# Shaping a nanobody against the toxin YoeB

The starting design is a nanobody that rests its three binding loops, CDR1 to CDR3, against a strand and neighbouring helices of the toxin YoeB from the Patescibacteria group. All structures and outcomes here are computed predictions, not laboratory measurements.

Target: MELRFTTSFEAEHKKITRGNDPLKRKIKKQLRLLLANINHPSLRLHKLASGLFWSISIDKSVRALIIIEKEWIYVYHIGKHEDVY

Starting design: EVQLVESGGGVVQPGGSLRLSCAASGFAFSLADLYWYRQAAGIERELIASIDYFDTTKYVDSVKGRFTISRDNSENTMYLQMNSLRAEDTGLYYCATYVPRGPRSVLVWGQGTLVTVSS

Here is the predicted structure of the unmutated complex.
């Protein structure tokens, strides 16, 4: 199981982490945790109503949206809670 | 546009060292998984080293302990330190990365840098 980042995630990641190295590290930590144990409580994994994306927690205010496939987890979006739901 | 430019190849004697560089642009370098491949004459390109987004490194057995992959996200540059070079290390060395394309990724390559190990 490996990660793939979409172009929208790359742009959003650049924007949200500008001048925020602690957030860069927290994103990496949560994504490492996702690959190690998708059921880890700190991820607060849940499927969105649209049925397309799963959501994971980065910190109290920031979430990432993912699609889980056989060989890859695609990370599509990242942003503050109100911006991604 | 994605660009990968390898440099640092040359001619060295057996037992010598070289450091290859891969200057990258046009993609989110800090998020990328990065690869070194090599190609000897008449055979397919061989993956020899990788470094992922998490900085976890992997090597094929033939280069373990002799080659070290690293990355500098502030310089958008990946490196391959090659020590204890052998004649069988002769070949064209490529850096590579996956570039996102919607829900899929495609592998892209640089032009290569030539390493020749001969006495």
């Amino acid at each position: 199981m490996e990660l793939r980042f979409t172009t929208s995630f790359e742009a959003e990641h650049k924007k949200i982490t500008r001048g925020n190295d602690p957030l860069k590290r927290k994103i990496k930590k949560q994504l490492r945790l996702l690959l190690a144990n998708i059921n880890h409580p700190s991820l607060r994994l849940h499927k969105l109503a649209s049925g397309l994306f799963w959501s994971i927690s980065i910190d109290k205010s920031v979430r990432a949206l993912i699609i889980i496939e056989k060989e890859w987890i695609y990370v599509y979006h990242i942003g503050k809670h109100e911006d991604v739901y | 546009e994605v660009q990968l430019v390898e440099s640092g190849g040359g001619v060295v004697q057996p037992g010598g060292s070289l450091r290859l560089s891969c200057a990258a642009s046009g993609f989110a370098f800090s998020l990328a998984d990065l690869y070194w491949y090599r190609q000897a004459a008449g055979i397919e390109r061989e993956l020899i080293a990788s470094i992922d987004y998490f900085d976890t490194t992997k090597y094929v057995d033939s280069v373990k302990g002799r080659f070290t992959i690293s990355r500098d996200n502030s310089e958008n540059t990946m490196y391959l330190q090659m020590n204890s070079l052998r004649a069988e290390d002769t070949g064209l060395y490529y850096c590579a990365t996956y570039v996102p394309r919607g829900p899929r990724s495609v592998l892209v390559w640089g032009q290569g840098t030539l390493v020749t190990v001969s006495s």

Numbering runs sequentially along each chain rather than by an antibody scheme, and residues belong to the binder unless marked as the target's.

In CDR1, Ala28 meets target Glu10, and Leu31 lies against target Phe5, Phe9, Glu10 and His13. Asp33 forms a salt bridge with target Arg4 and sits near target Glu2. In CDR2, Tyr53 contacts target Phe5, Lys28 and Leu31, with a backbone hydrogen bond to that lysine, while Phe54 nestles among target Leu3, Lys28, Leu31, Arg32 and Leu35. In CDR3, Tyr98 meets target Arg4, and Pro100 meets target Thr6 and Thr7.

Each round edits the working design, meaning the best so far, and is judged against it.

## The aromatic pair in CDR2

Round 1: what do Y53I in CDR2 and P103R in CDR3 do together?

Result: Computed binding goes down sharply. Tyr53 lies against hydrophobic target residues and Pro103 only grazes target Tyr74 and Tyr76, but the variant cannot be placed reliably, so neither edit can be singled out.

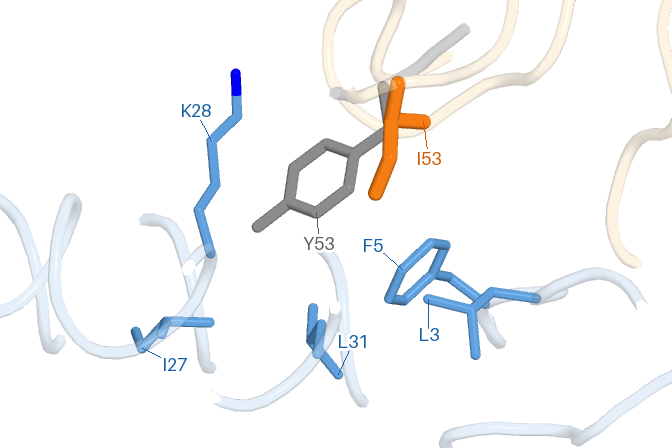
Y53I, with the old side chain gray, the new orange, and target residues including Phe5, Lys28 and Leu31 blue. These views use one predicted model apiece and draw its polar contacts as dashes; the text goes by what most predictions agree on, which may be fewer bonds.

Round 2: how does A28H in CDR1 fare with F54M?

Result: The pair is predicted to be highly damaging, leaving no dependable binding position. Histidine may crowd target Glu10, or flexible methionine may fill the phenylalanine's hydrophobic site poorly.

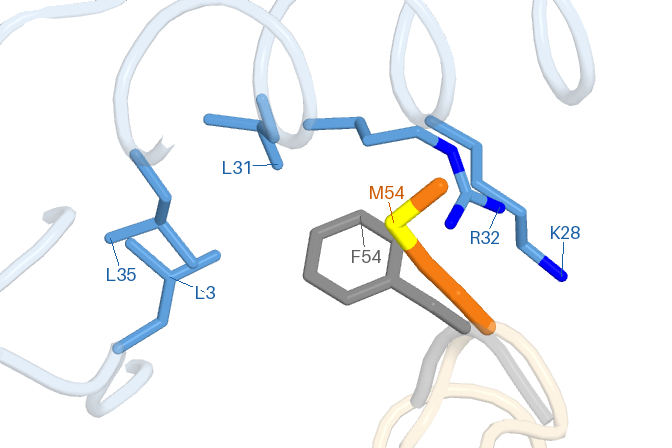
F54M, overlaid on the earlier pose, near target Leu3, Leu31 and Leu35.

Round 3: what about Y53I alone?

Result: It is predicted to impair binding. Isoleucine keeps the backbone hydrogen bond and the contact with target Phe5 but loses the packing against target Lys28 and Leu31, suggesting that the ring's reach matters.

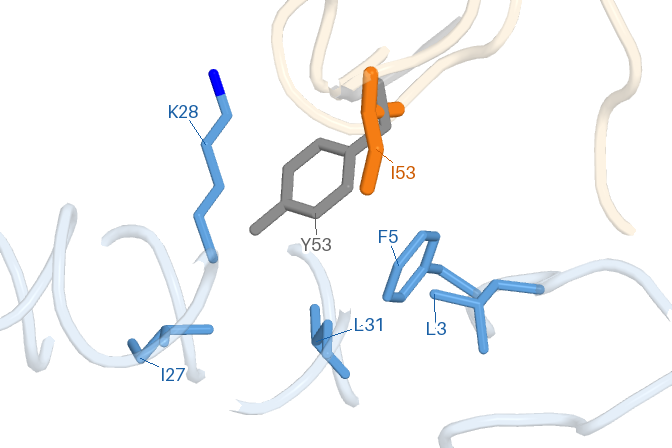
Y53I beside target Phe5, Lys28 and Leu31.

Round 4: what follows from F54T?

Result: Computed binding falls steeply, and the binding position becomes uncertain. Small, polar threonine probably cannot cover the target leucines that surround the phenyl ring.

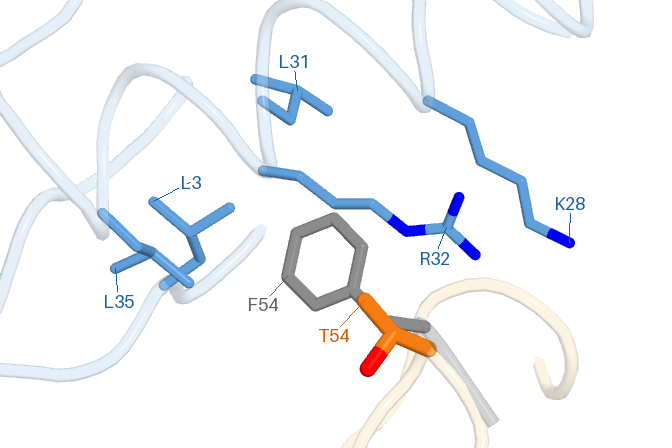
F54T among target Leu3, Leu31 and Leu35.

Round 5: what about F54Y with S105T in CDR3?

Result: The edits are predicted to destabilize the complex greatly, and no reliable arrangement emerges. Ser105 only brushes target Arg4, so a tyrosine hydroxyl among leucines is a plausible cause, though it is not isolated.

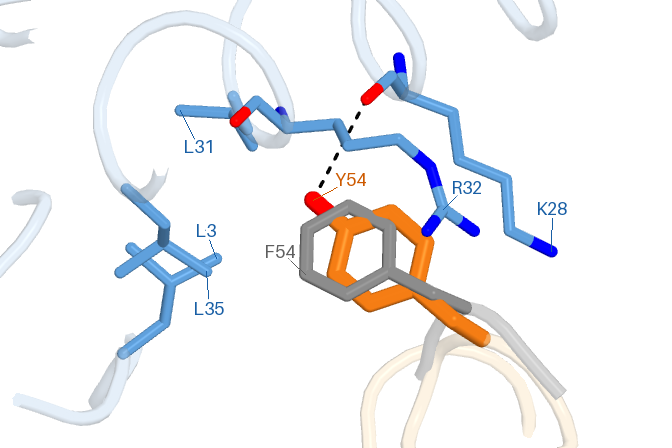
F54Y among target Leu3, Leu31 and Leu35.

Round 6: how do Y53P and T56N, both in CDR2, perform?

Result: They are predicted to be very damaging, with no trustworthy placement. Thr56 merely skims target Arg32, whereas proline removes an interface ring and may distort the loop. The starting sequence remains the working design.

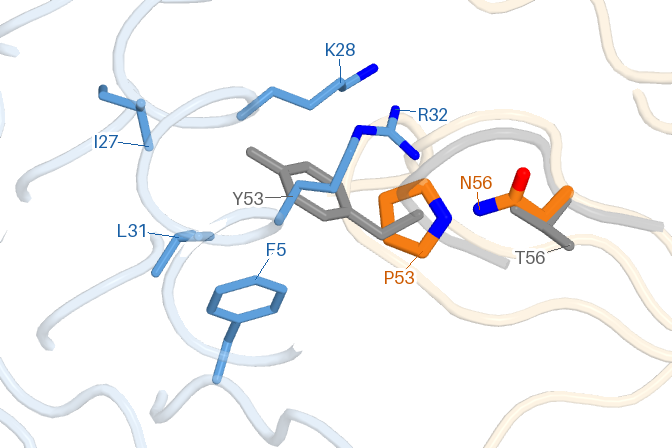
Y53P and T56N, overlaid on the earlier pose, near target Phe5, Lys28 and Arg32.

## The target's strand and the adjoining helices

Round 7: what does S105R do?

Result: Computed binding goes up, and the edit joins the working design. Where serine hardly reaches target Arg4, arginine lies against it. Both are positive, but arginines can stack, and the added contact may outweigh the repulsion. Elsewhere, Asp33 loses its unfavorable closeness to target Glu2, and Pro100 leaves target Thr7.

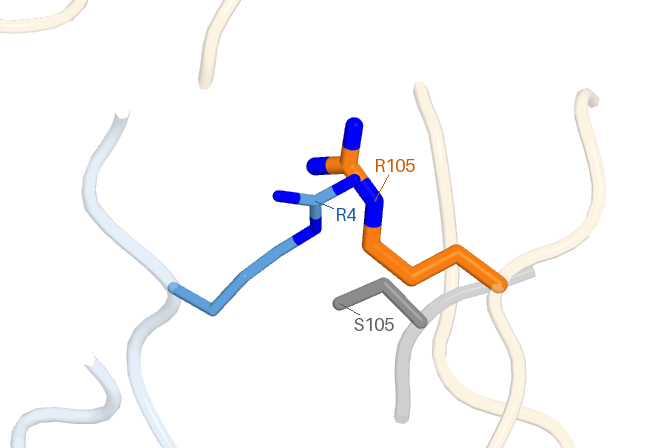
S105R beside target Arg4.

Round 8: how does Y53M fare?

Result: It is predicted to impair binding severely. Methionine retains target Phe5 and Leu31 and the backbone hydrogen bond, but no longer lies along target Lys28. Contacts shift in CDR1 and CDR3, and Phe54 loses target Leu3, so the tyrosine may also help seat its neighbours.

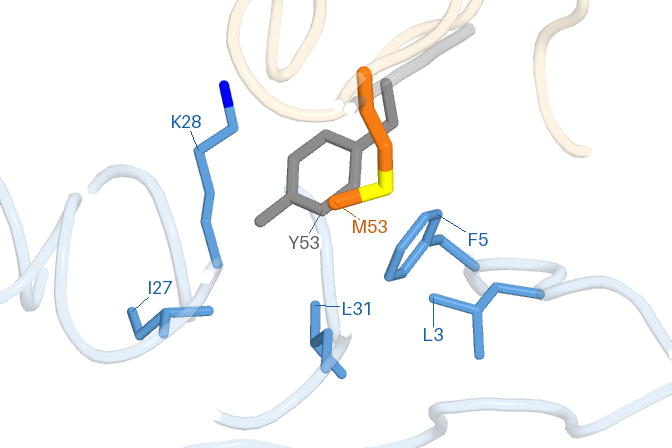
Y53M beside target Phe5, Lys28 and Leu31.

Round 9: what happens with Y53R and R105Q?

Result: Computed binding drops far, and the variant has no credible position. Arg53 would bring positive charge to a hydrophobic site beside target Lys28, while glutamine replaces the arginine that rests on target Arg4. Either could contribute.

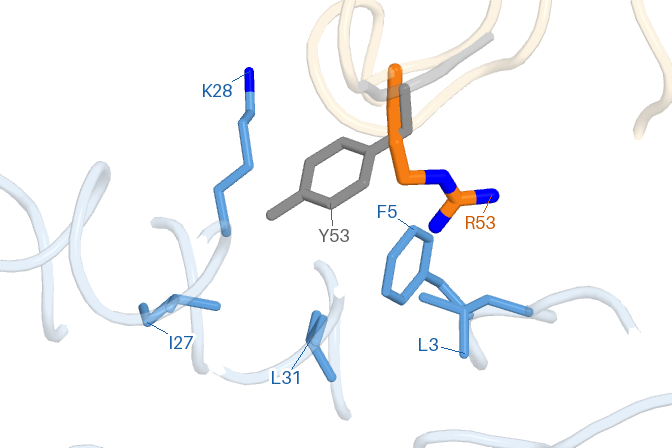
Y53R, overlaid on the earlier pose, near target Phe5, Lys28 and Leu31.

Round 10: what about L31R in CDR1 with F54W?

Result: The pair is predicted to be strongly destabilizing, with no reliable structure to inspect. Arginine may suit target Phe5 and Phe9 less well than leucine does, and tryptophan may be too bulky for the phenylalanine's site.

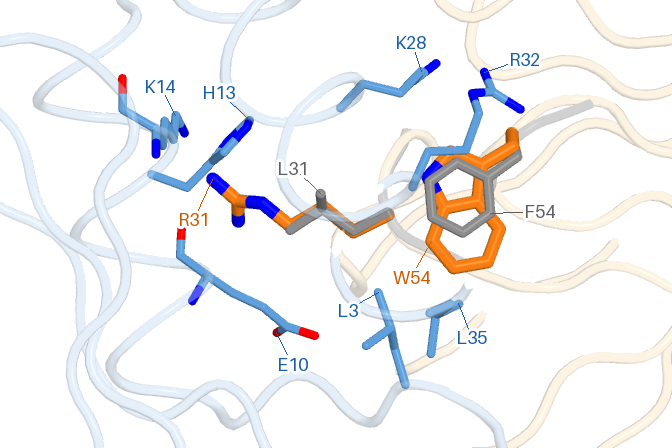
F54W and L31R, overlaid on the earlier pose, near target Glu10, His13, Arg32 and Leu35.

## The charged rim and the loops around it

Round 11: what do T56D and the CDR3 edit R101S bring?

Result: They are predicted to be advantageous, and both are carried forward. Thr56 has no lasting contact in the working design, but Asp56 forms a salt bridge with target Arg32, to which Phe54 also gains a backbone hydrogen bond. Position 101 has no stable partner before or after, making the new charge pair the likelier explanation, though it is not tested alone.

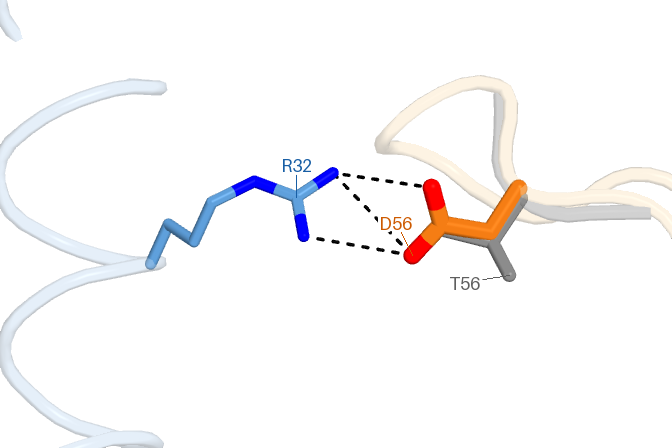
T56D beside target Arg32.

Round 12: how does Y53I fare with L107E in CDR3?

Result: Computed binding goes down markedly. Ile53 again gives up packing against target Lys28 and Leu31, and Phe54 loses target Leu3. Pro100 picks up target Thr6, Thr7 and Glu10, apparently without compensating. Neither residue at 107 engages the target steadily, so contacts do not reveal its role.

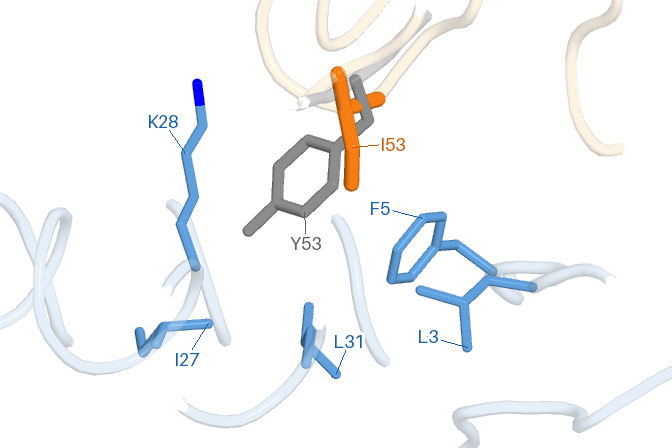
Y53I beside target Leu3, Phe5, Lys28 and Leu31.

Round 13: what about S30E in CDR1 with D55E in CDR2?

Result: The pair is predicted to improve binding, and both edits stay. Ser30 has no consistent partner, whereas Glu30 lies along target Lys24 and forms a salt bridge with it. Position 55 only grazes target Lys28 either way. The bridge plausibly explains the gain, although the edits are not separated.

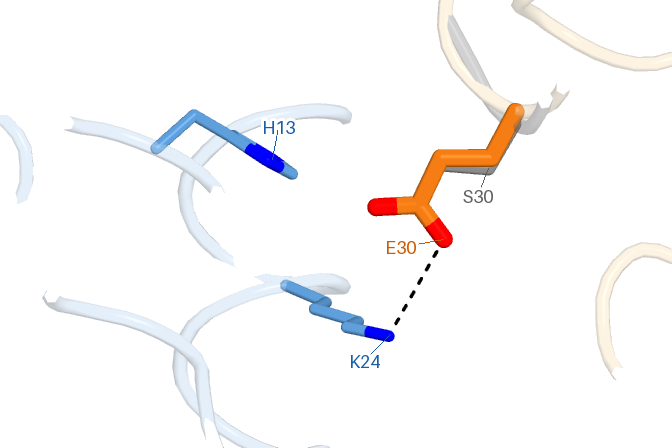
S30E near target His13 and Lys24.

Round 14: what do F54G and D56G do?

Result: They are predicted to be severely damaging, and the nanobody finds no convincing position. Glycines remove both the ring among the target's leucines and the charge that pairs with target Arg32, and may loosen CDR2.

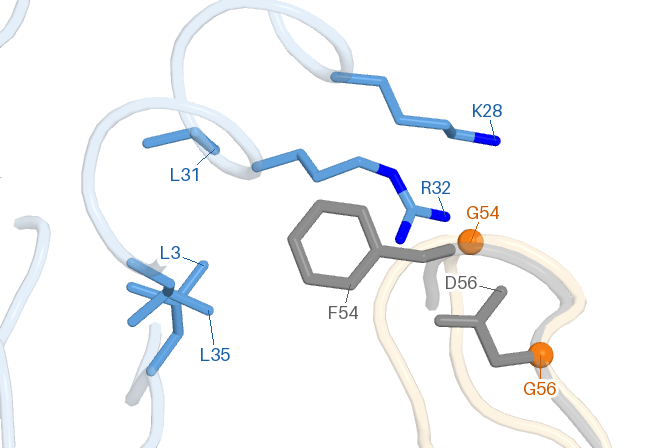
F54G and D56G, overlaid on the earlier pose, near target Leu31, Arg32 and Leu35.

Round 15: how do Y53K and R105E perform?

Result: Computed binding falls a long way, with no dependable placement. Glutamate could in principle pair with target Arg4, but that is not seen. Replacing the tyrosine with a positive charge near target Lys28, or losing the Arg105 contact, may be responsible.

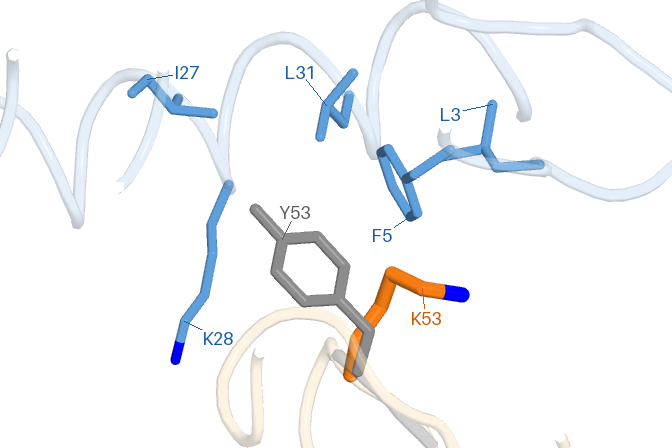
Y53K beside target Phe5, Lys28 and Leu31.

Round 16: what about Y53F with F54L?

Result: The edits are predicted to impair binding greatly. Phe53 gains target Leu3 but loses both its packing and its hydrogen bond with target Lys28. Leu54 keeps target Lys28 and Arg32 but misses the leucines. A new salt bridge from Arg105 to target Glu2 does not appear to offset these losses.

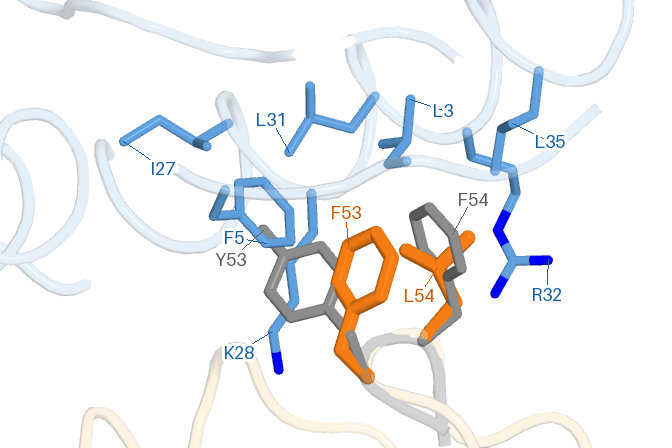
F54L and Y53F among target Leu3, Phe5, Lys28, Leu31 and Leu35.

Round 17: what does P103R do alone?

Result: It is predicted to be tolerated, with binding about unchanged, and is not carried forward. Neither proline nor arginine holds a contact with the target, which suggests that this position matters little by itself.

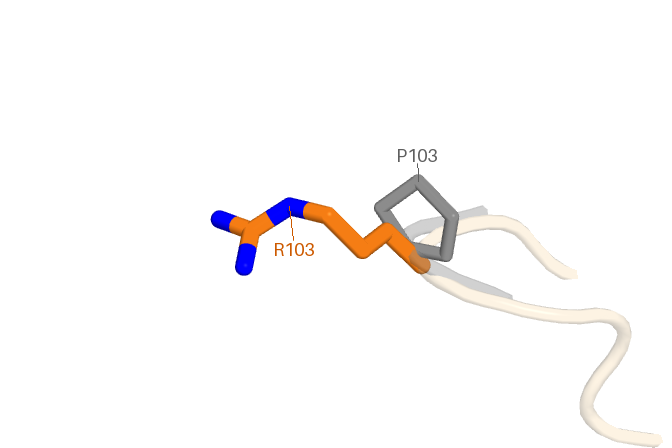
P103R, with no target residue close enough to draw.

## The whole interface

The best design carries S30E, D55E, T56D, R101S and S105R. It is predicted to bind far better than the start, with a confidently modelled interface.

Final design: EVQLVESGGGVVQPGGSLRLSCAASGFAFELADLYWYRQAAGIERELIASIDYFEDTKYVDSVKGRFTISRDNSENTMYLQMNSLRAEDTGLYYCATYVPSGPRRVLVWGQGTLVTVSS

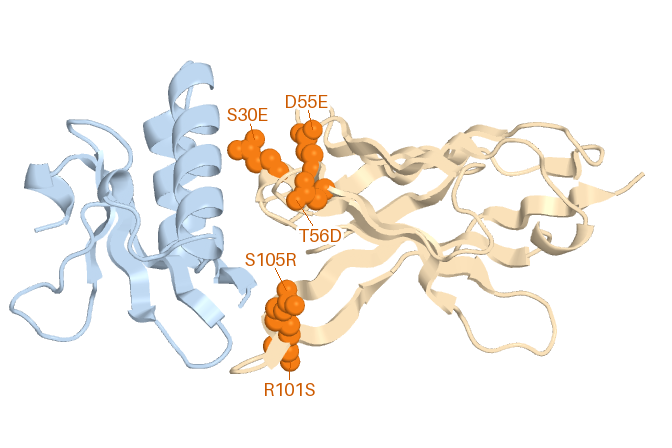
The final complex, with the target pale blue, the binder pale orange and side chains that differ from the start as orange spheres.

The predictions favor a hydrophobic centre of Tyr53 and Phe54, the tyrosine spanning target Phe5, Lys28 and Leu31 and the phenylalanine sitting among target Leu3, Leu31 and Leu35. Every variant that alters either has lower computed binding, so avoid small, flexible or charged replacements, and be wary even of other rings, though those appear only in paired edits. Binder Leu31 extends the hydrophobic surface over target Phe5 and Phe9, with small Ala28 nearby; neither is tested alone.

Around that centre, the predictions favor acidic side chains that reach the target's basic ones, Glu30 for target Lys24 and Asp56 for target Arg32, together with a long arginine at 105 that lies against target Arg4 despite their shared charge.